How does a small helical protein hold on to a surface where acidic side chains surround a few hydrophobic ones? Water competes for every charged group, so a binder has to repay the cost of displacing it through well-placed partners and close packing. That is the problem posed by this site on the UPF0122 protein CPF_1968 from Clostridium perfringens.

Target sequence: MENRFEISMLIDYYGTLLTEKQFNVMTLYYNEDLSLAEIAEINKTSRQAIYDLIKRCCKQLHSYDEKLKLSKKIDKRYRIKEELMAELNKNSNLDEDIKKYIDEKLEEIINA

The starting design, a 63-residue minibinder with two helices: MTEREYEERMGRYEAQLAEVRALLAAGGGSEDERERYRDRRRELIREMRDLYMAYQEALRRAS

Folding the sequences together gives this model.
Amino acid sequence: MENRFEISMLIDYYGTLLTEKQFNVMTLYYNEDLSLAEIAEINKTSRQAIYDLIKRCCKQLHSYDEKLKLSKKIDKRYRIKEELMAELNKNSNLDEDIKKYIDEKLEEIINA
Amino acid sequence: MTEREYEERMGRYEAQLAEVRALLAAGGGSEDERERYRDRRRELIREMRDLYMAYQEALRRAS
């Protein structure tokens, strides 16, 4: 298995392209840390079947990201946010509550 | 955050997660206790992901 948090991010980016069953299994495994045995019990199937499903979904998520490049685009958006926040922090007249609000809204935009 | 700081904090989370996983695998306790452990597992994964993301942001700033 690859870095679990990288897969967790891909689920956030592309999860709607998965079937409902695929999305549920992937979420249980990567975001909720259920074991293969726990997921297999819920789905009334074998641990191997769940493992095979997860492996296929990981390949699908990576294939989507190779074509759509959302992970790279989001990284770029974060770099731009950091540049903007650095410039705002140079402005001593700008209220700290407003800077916090802008930071929060930029985070919403990046993750929309 | 530095690589050392990240590794120390992530290591502490990993140790806590290992404890919760072991308790759930042992199968003991009431259903309420198991539900609390499952909630803690979920919370730890979320916190570990947040830490991972923060570290990735720090790497981007350094590049």
């Amino acid at each position: 298995m690859e870095n679990r948090f990288e897969i967790s991010m891909l689920i956030d980016y592309y999860g709607t392209l998965l079937t409902e069953k695929q999305f549920n299994v992937m979420t249980l495994y990567y975001n909720e840390d259920l074991s293969l045995a726990e997921i297999a019990e819920i789905n009334k199937t074998s641990r191997q079947a769940i493992y095979d499903l997860i492996k296929r979904c990981c390949k699908q998520l990576h294939s989507y990201d190779e074509k759509l490049k959302l992970s790279k685009k989001i990284d770029k958006r974060y770099r731009i946010k950091e540049e903007l926040m650095a410039e705002l922090n140079k402005n001593s007249n700008l209220d700290e509550d407003i800077k916090k609000y802008i930071d929060e809204k930029l985070e919403e935009i990046i993750n929309a | 955050m530095t690589e050392r700081e990240y590794e120390e904090r992530m290591g502490r989370y990993e140790a806590q997660l290992a404890e919760v996983r072991a308790l759930l695998a042992a199968g003991g306790g009431s259903e309420d206790e198991r539900e609390r452990y499952r909630d803690r597992r979920r919370e730890l994964i979320r916190e570990m992901r947040d830490l991972y993301m923060a570290y990735q942001e720090a790497l981007r700033r350094a590049s």

All structures and binding outcomes here come from computation, not experiment. Each mutant is compared with the parent, meaning the best design so far, and every replacement is in the binder.

The budget covers only mutants predicted to bind better. Does R49K qualify?

Result: It does; predicted binding rises slightly. On the binder's second helix, Lys49 keeps arginine's salt bridge to target Asp12, hydrogen bond to Ser8 and packing against Phe5. It gives up target Met9, and binder Tyr52 loses target Glu6, so the contacts do not explain the gain. R49K is carried forward.

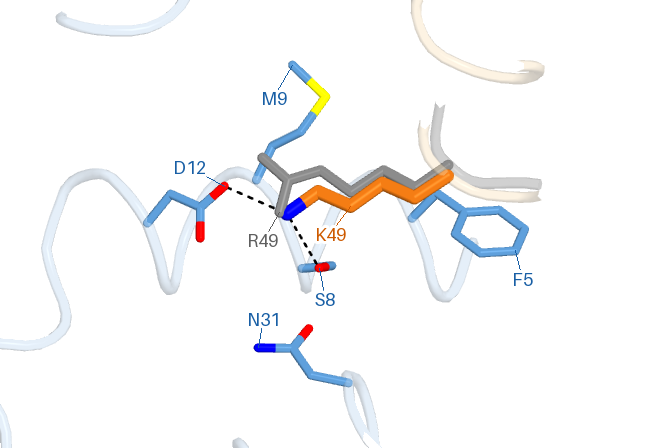
R49K beside target Phe5, Ser8, Met9 and Asp12, with the old side chain gray, the new one orange and target residues blue. In every panel, a dashed line is a polar contact in that particular model; the text follows the consensus of the predictions, so the two can differ.

After R21D, K49R and E57R, how well does the binder bind?

Result: Far less well, the prediction says. On the first helix, Asp21 loses arginine's salt bridge to target Asp33. Binder Arg49 regains target Met9 and Arg57 pairs with target Asp75, but the pose shifts and binder Arg41 loses its backbone hydrogen bond and packing. The charge reversal at 21 is a plausible cause, though it is not tested alone.

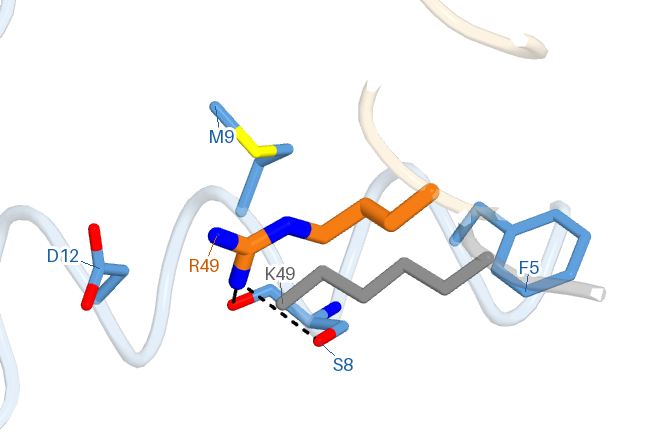
K49R with target Phe5, Ser8, Met9 and Asp12.

Assume E33D, R46A and M53I are introduced. Is binding predicted to drop?

Result: No, it is predicted to stay level. Binder positions 33 and 46 make no lasting contact before or after, and Ile53 rests against target Met9 as methionine does, suggesting that either hydrophobic side chain serves. The parent stays.

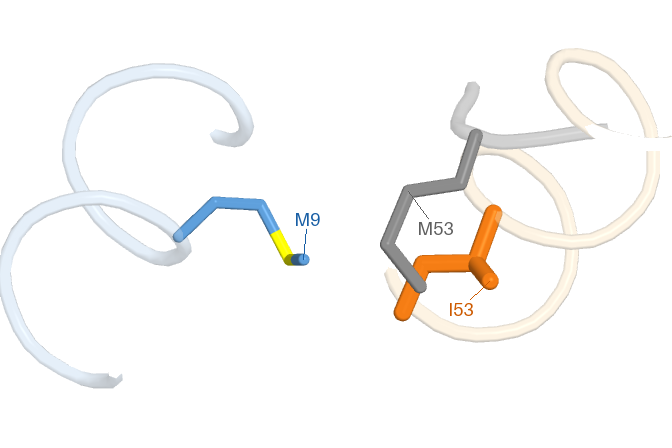
M53I with target Met9.

Does a mutant with L17S, R21Y, M48W and R60D qualify as an improvement?

Result: It does not; predicted binding falls sharply. In the parent, Leu17 and Arg21 meet target Asp33, Met48 lies against target Phe5, and Arg60 pairs with target Asp75. The mutant cannot be placed reliably, so its contacts are unknown. Removing positive partners for acids at both ends of the site may contribute.

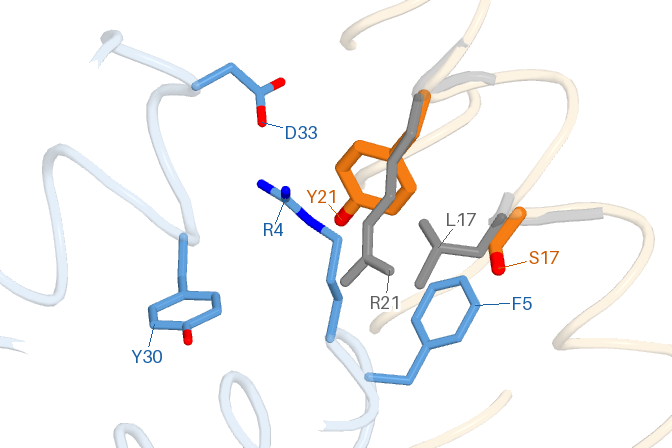
R21Y and L17S near target Arg4, Phe5, Tyr30 and Asp33, with the parent overlaid on the new pose.

With R12E, Y37R and I45V in place, how does binding compare?

Result: It is predicted to be better than before. Binder positions 12 and 37 have no steady partner in either design. On the second helix, Val45 keeps isoleucine's contacts with target Asn31 and Asp33 and adds Arg4. Being one carbon smaller may let it seat more closely, although the gain belongs to the group. All three replacements enter the parent.

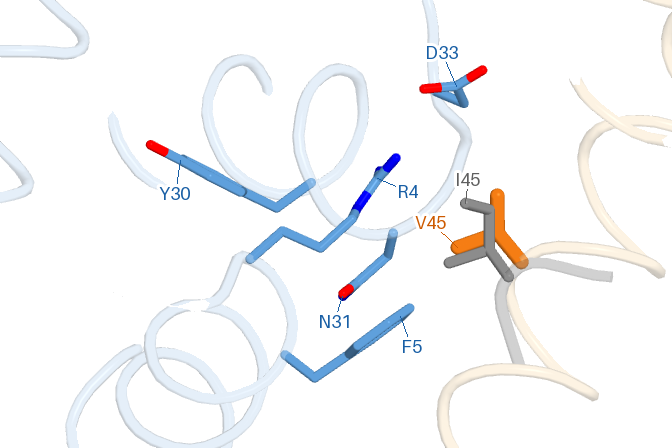
I45V with target Arg4, Asn31 and Asp33.

Suppose E19A, E43D, A54E and S63A are made. Should binding fall?

Result: No, it is expected to hold steady. Of these binder residues, only the terminal Ser63 engages the target, through a hydrogen bond to Arg79 that alanine cannot make. That bond appears dispensable, as does the salt bridge from binder Arg42 to target Glu32, which also lapses. The mutant is not kept.

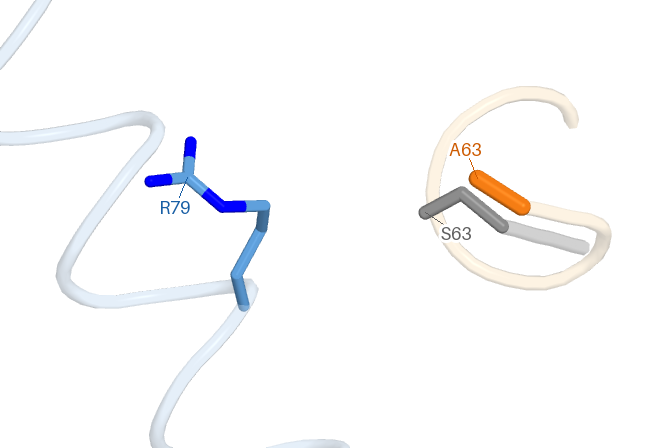
S63A with target Arg79.

If only stronger binders make the cut, does R61K?

Result: No; predicted binding is flat. Near the end of the second helix, Lys61 still touches target Glu82 but loses both the salt bridge to it and arginine's closeness to the positive target Lys81. The lost attraction and lost repulsion may cancel. Arg61 stays.

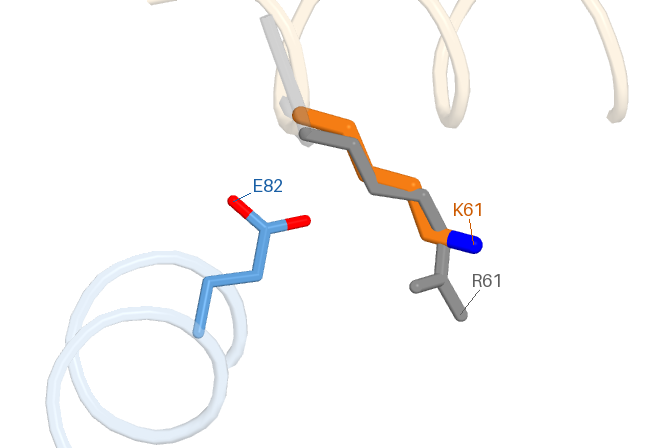
R61K with target Glu82.

How well does the binder bind after R42N?

Result: Much less well, according to the prediction. The shorter, neutral Asn42 still touches target Glu32 but cannot form arginine's salt bridge. Elsewhere, binder Leu17, Arg41 and Arg60 lose packing against target Asp33, Leu34 and Tyr78, respectively. Since the bridge lapses harmlessly in an earlier mutant, arginine's reach or overall charge may matter more than that particular pairing.

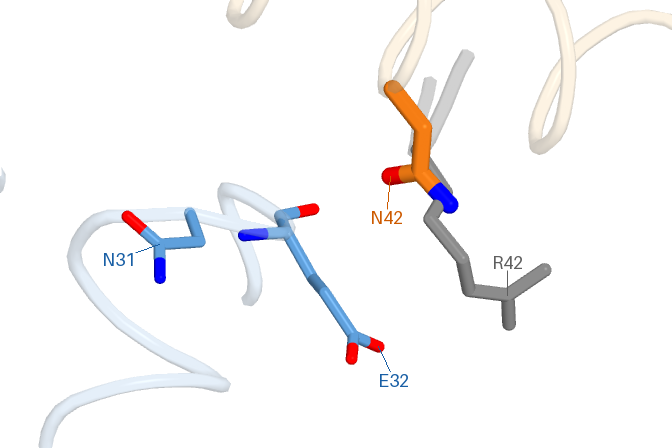
R42N with target Asn31 and Glu32.

Assume L17K, K49R and R60I are introduced. Is binding predicted to drop?

Result: Yes, a large drop is predicted. Binder Lys17 adds a salt bridge to target Asp33, and Arg49 adds contact with target Met9. However, Ile60 trades arginine's hold on target Asp75 and Tyr78 for contact with Arg79, and binder Arg41 loses its hydrogen bond to the target Asp33 backbone. The new contacts seem not to make up for the old.

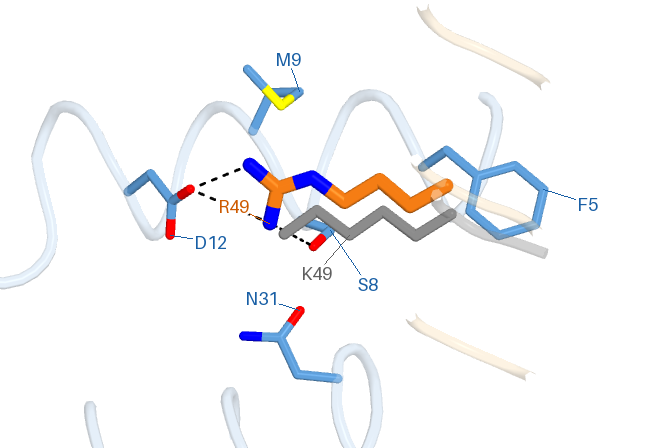
K49R with target Phe5, Ser8, Met9, Asp12 and Asn31.

Do E43D, Q56L and S63A earn a place by improving binding?

Result: They do not; computed binding is about unchanged. Leu56 reaches target Met9, where glutamine has no stable contact, while Ala63 gives up the hydrogen bond to target Arg79 and binder position 43 remains unengaged. Extra hydrophobic contact brings no net benefit in this combination.

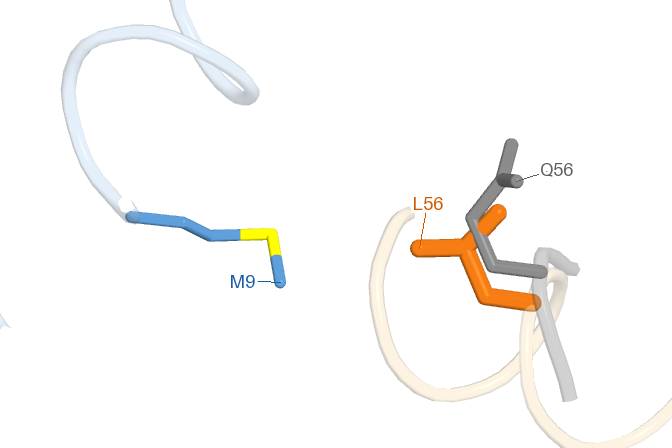
Q56L with target Met9.

After R41W, how well does the binder hold its target?

Result: It is predicted to bind far less well. The parent's Arg41, on the second helix, hydrogen-bonds to the backbone of target Asp33, lies along Asp33 and Leu34, and pairs with Glu38. Tryptophan is bulky and uncharged, and probably cannot combine those roles. No trustworthy binding arrangement emerges for the mutant.

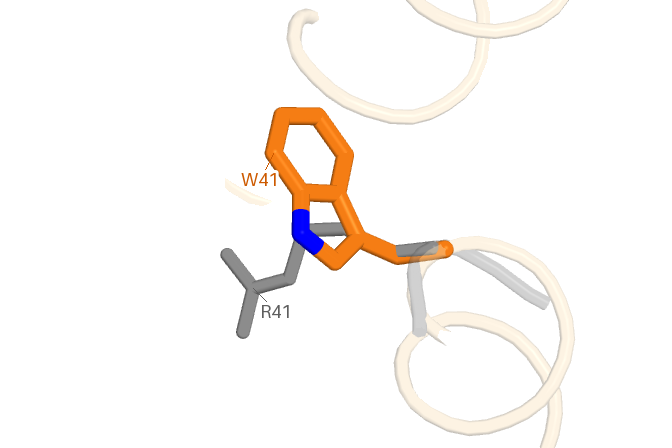
R41W with the parent overlaid on the new pose and no target residue near enough to draw.

Would V45T, K49H, Y52W and S63Q together be expected to weaken binding?

Result: Yes, predicted binding drops steeply, and the binder's position becomes uncertain. In the parent, Val45, Lys49 and Tyr52 line one helical face against target Arg4, Phe5 and their neighbours, while Ser63 bonds to target Arg79. Threonine adds polarity, histidine lacks lysine's reach and dependable charge, and tryptophan needs more room; any of these could hurt.

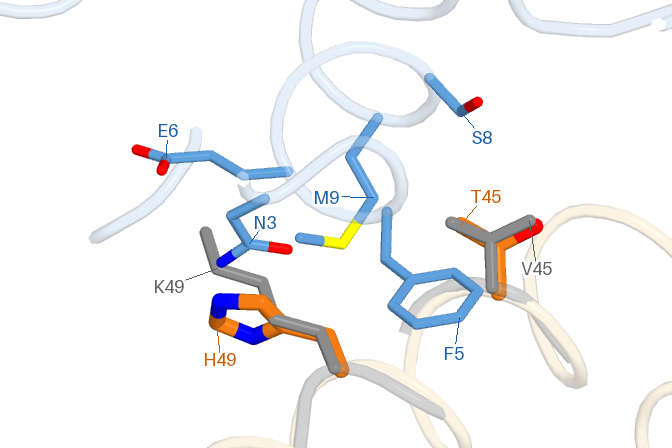
K49H and V45T near target Asn3, Phe5, Glu6, Ser8 and Met9, with the parent overlaid on the new pose.

On a budget reserved for gains, does the mutant with L23A, V45I, K49R and A54S qualify?

Result: It does not; predicted binding goes down. Binder positions 23 and 54 stay out of contact. Ile45 loses target Arg4, Arg49 regains target Met9, and the first helix's Met10 and Leu17 lose target Phe5 and Asp33. Reversing two earlier replacements in this way supports valine and lysine at 45 and 49, without separating their effects from the rest.

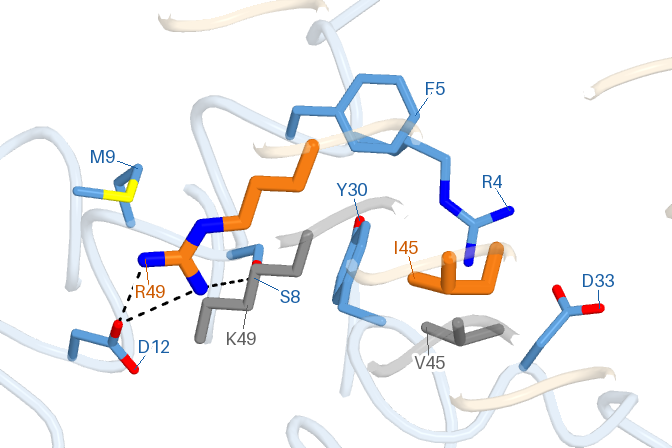
K49R and V45I with target Arg4, Phe5, Met9, Asp12 and Asp33.

How does binding fare after R42Y, V45W, K49S and Y52H?

Result: It is predicted to be far weaker, with no dependable pose from which to read new contacts. The mutant removes the parent's positive partners for target Glu32 and Asp12, puts a large ring in compact Val45's place, and alters the ring that meets target Phe5. Lost charge pairing and crowding are both plausible causes.

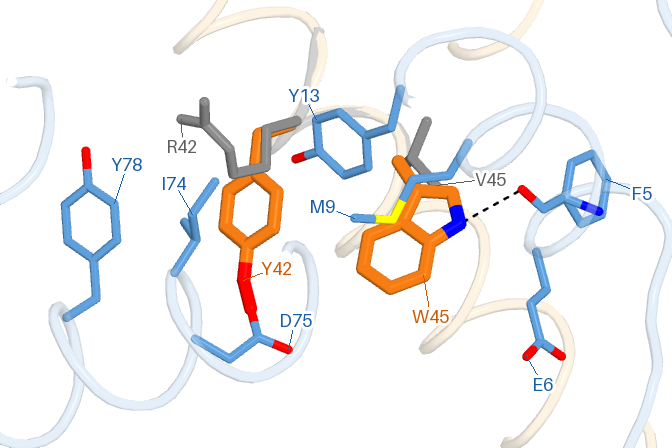
V45W and R42Y near target Phe5, Met9, Tyr13 and Tyr78, with the parent overlaid on the new pose.

Suppose E8R, E35Q, A54E and E57A are made. Should binding fall?

Result: No, it is predicted to rise slightly. None of the new side chains touches the target consistently. Ala57 removes a negative charge near target Glu107, and the binder becomes more positive overall, which may suit this acidic site. No single replacement can take the credit. Binder Arg42 loses its salt bridge to target Glu32 but stays against it. All four replacements are carried forward.

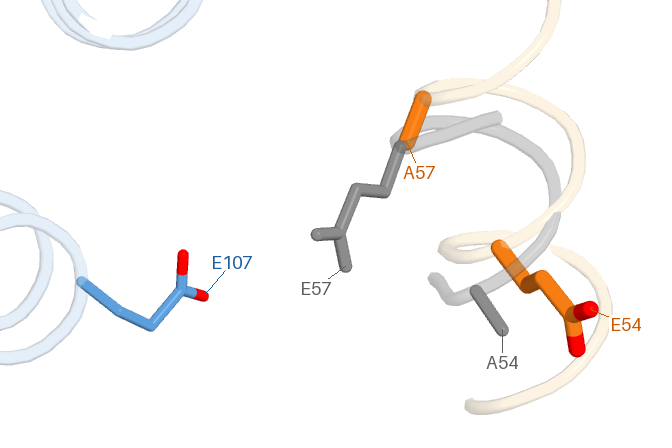
E57A and A54E with target Glu107.

Does D50A qualify as an improvement?

Result: No; predicted binding is flat. Neither aspartate nor alanine at this second-helix position holds a target residue, so this charge seems to matter little. Binder Arg60 gains contact with target Arg79 without evident benefit, and the parent stays.

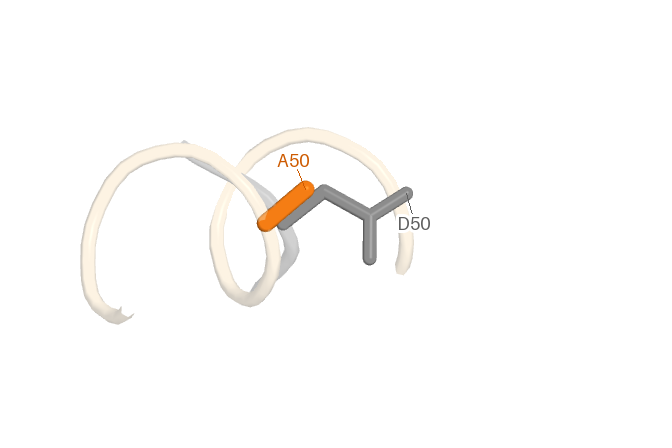
D50A, with no target residue near enough to draw.

With R21Y, R41K and R61N in place, how well does the binder bind?

Result: Far less well in the prediction, and its placement is unreliable. The parent's Arg21 and Arg41 pair with target Asp33 and Glu38, while Arg61 touches target Glu82. Lys41 keeps the charge but lacks arginine's broad hydrogen-bonding group. That may matter, though the two accompanying charge losses prevent a firm attribution.

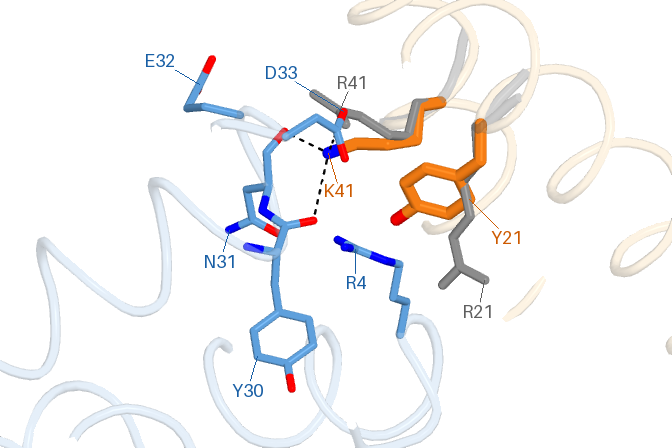
R41K and R21Y near target Arg4, Glu32 and Asp33, with the parent overlaid on the new pose.

Assume R21S, Q35E, K49R and M53Y are introduced. Is binding predicted to drop?

Result: Yes, it is predicted to drop a long way, and the new contacts cannot be trusted. Ser21 cannot supply the parent's salt bridge to target Asp33, while Arg49 and Tyr53 enlarge side chains that meet target Phe5 and Met9. Binder position 35 has no partner in the parent. Every mutant lacking Arg21 fares badly, but always alongside other replacements.

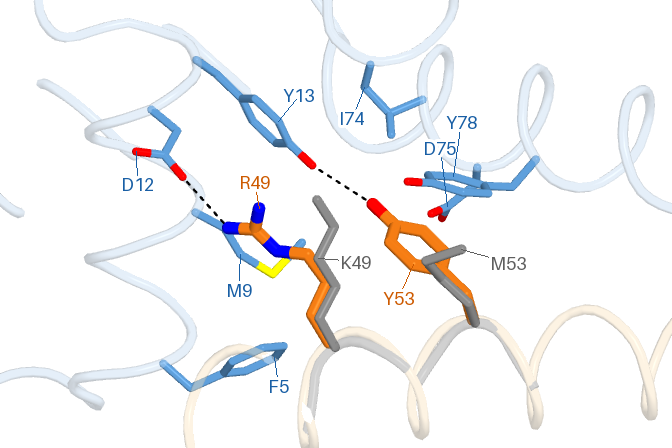
K49R and M53Y near target Phe5, Met9, Asp12 and Tyr13, with the parent overlaid on the new pose.

If only stronger binders make the cut, does the mutant with R41G, R42L, M48I and K49Y?

Result: No; predicted binding falls sharply, and no convincing pose is found. The mutant strips the positive side chains facing target Glu38, Glu32 and Asp12 and reshapes position 48, which meets target Phe5 in the parent. Lost charge complementarity is a likely cause, and glycine may also weaken the helix.

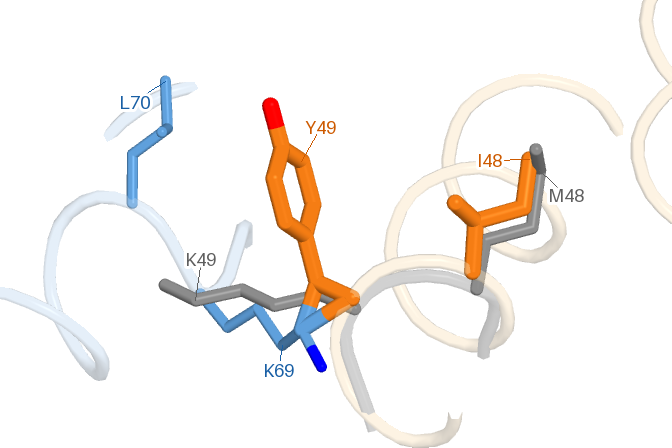
K49Y and M48I near target Lys69 and Leu70, with the parent overlaid on the new pose.

The best design carries E8R, R12E, E35Q, Y37R, I45V, R49K, A54E and E57A. It is predicted to bind far better than the starting design, and its interface is modelled with confidence.

Final sequence: MTEREYERRMGEYEAQLAEVRALLAAGGGSEDERQRRRDRRRELVREMKDLYMEYQAALRRAS

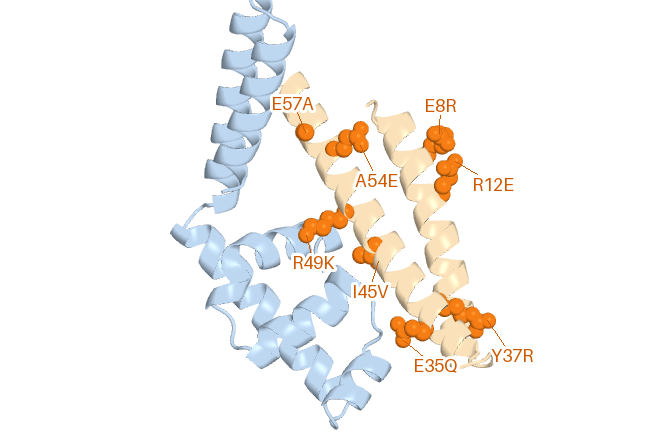
The final complex, with the target pale blue, the binder pale orange and side chains that differ from the start as orange spheres.

What does this target want from a binder? The predictions favor long, positive side chains facing its acids: Arg41 at target Glu38 and the Asp33–Leu34 loop, Arg42 at target Glu32, and lysine, slightly ahead of arginine, at 49 opposite target Asp12. Single replacements support these choices. Binder Arg21 at target Asp33 and Arg60 at target Asp75 also appear valuable, though that evidence comes from combined replacements.

Among these charges, the predictions favor a compact valine at 45, with Met48 and Tyr52 against target Phe5 and methionine or isoleucine at 53 against target Met9. Binder position 61 accepts lysine, 63 accepts alanine, and a neutral residue at 57 may help. The predictions argue against giving up the arginines at 41 and 42 and, less directly, against removing the other positive anchors or crowding positions 45, 48, 52 and 53 with larger rings. A new contact is no assurance of better predicted binding, especially when existing ones are disturbed.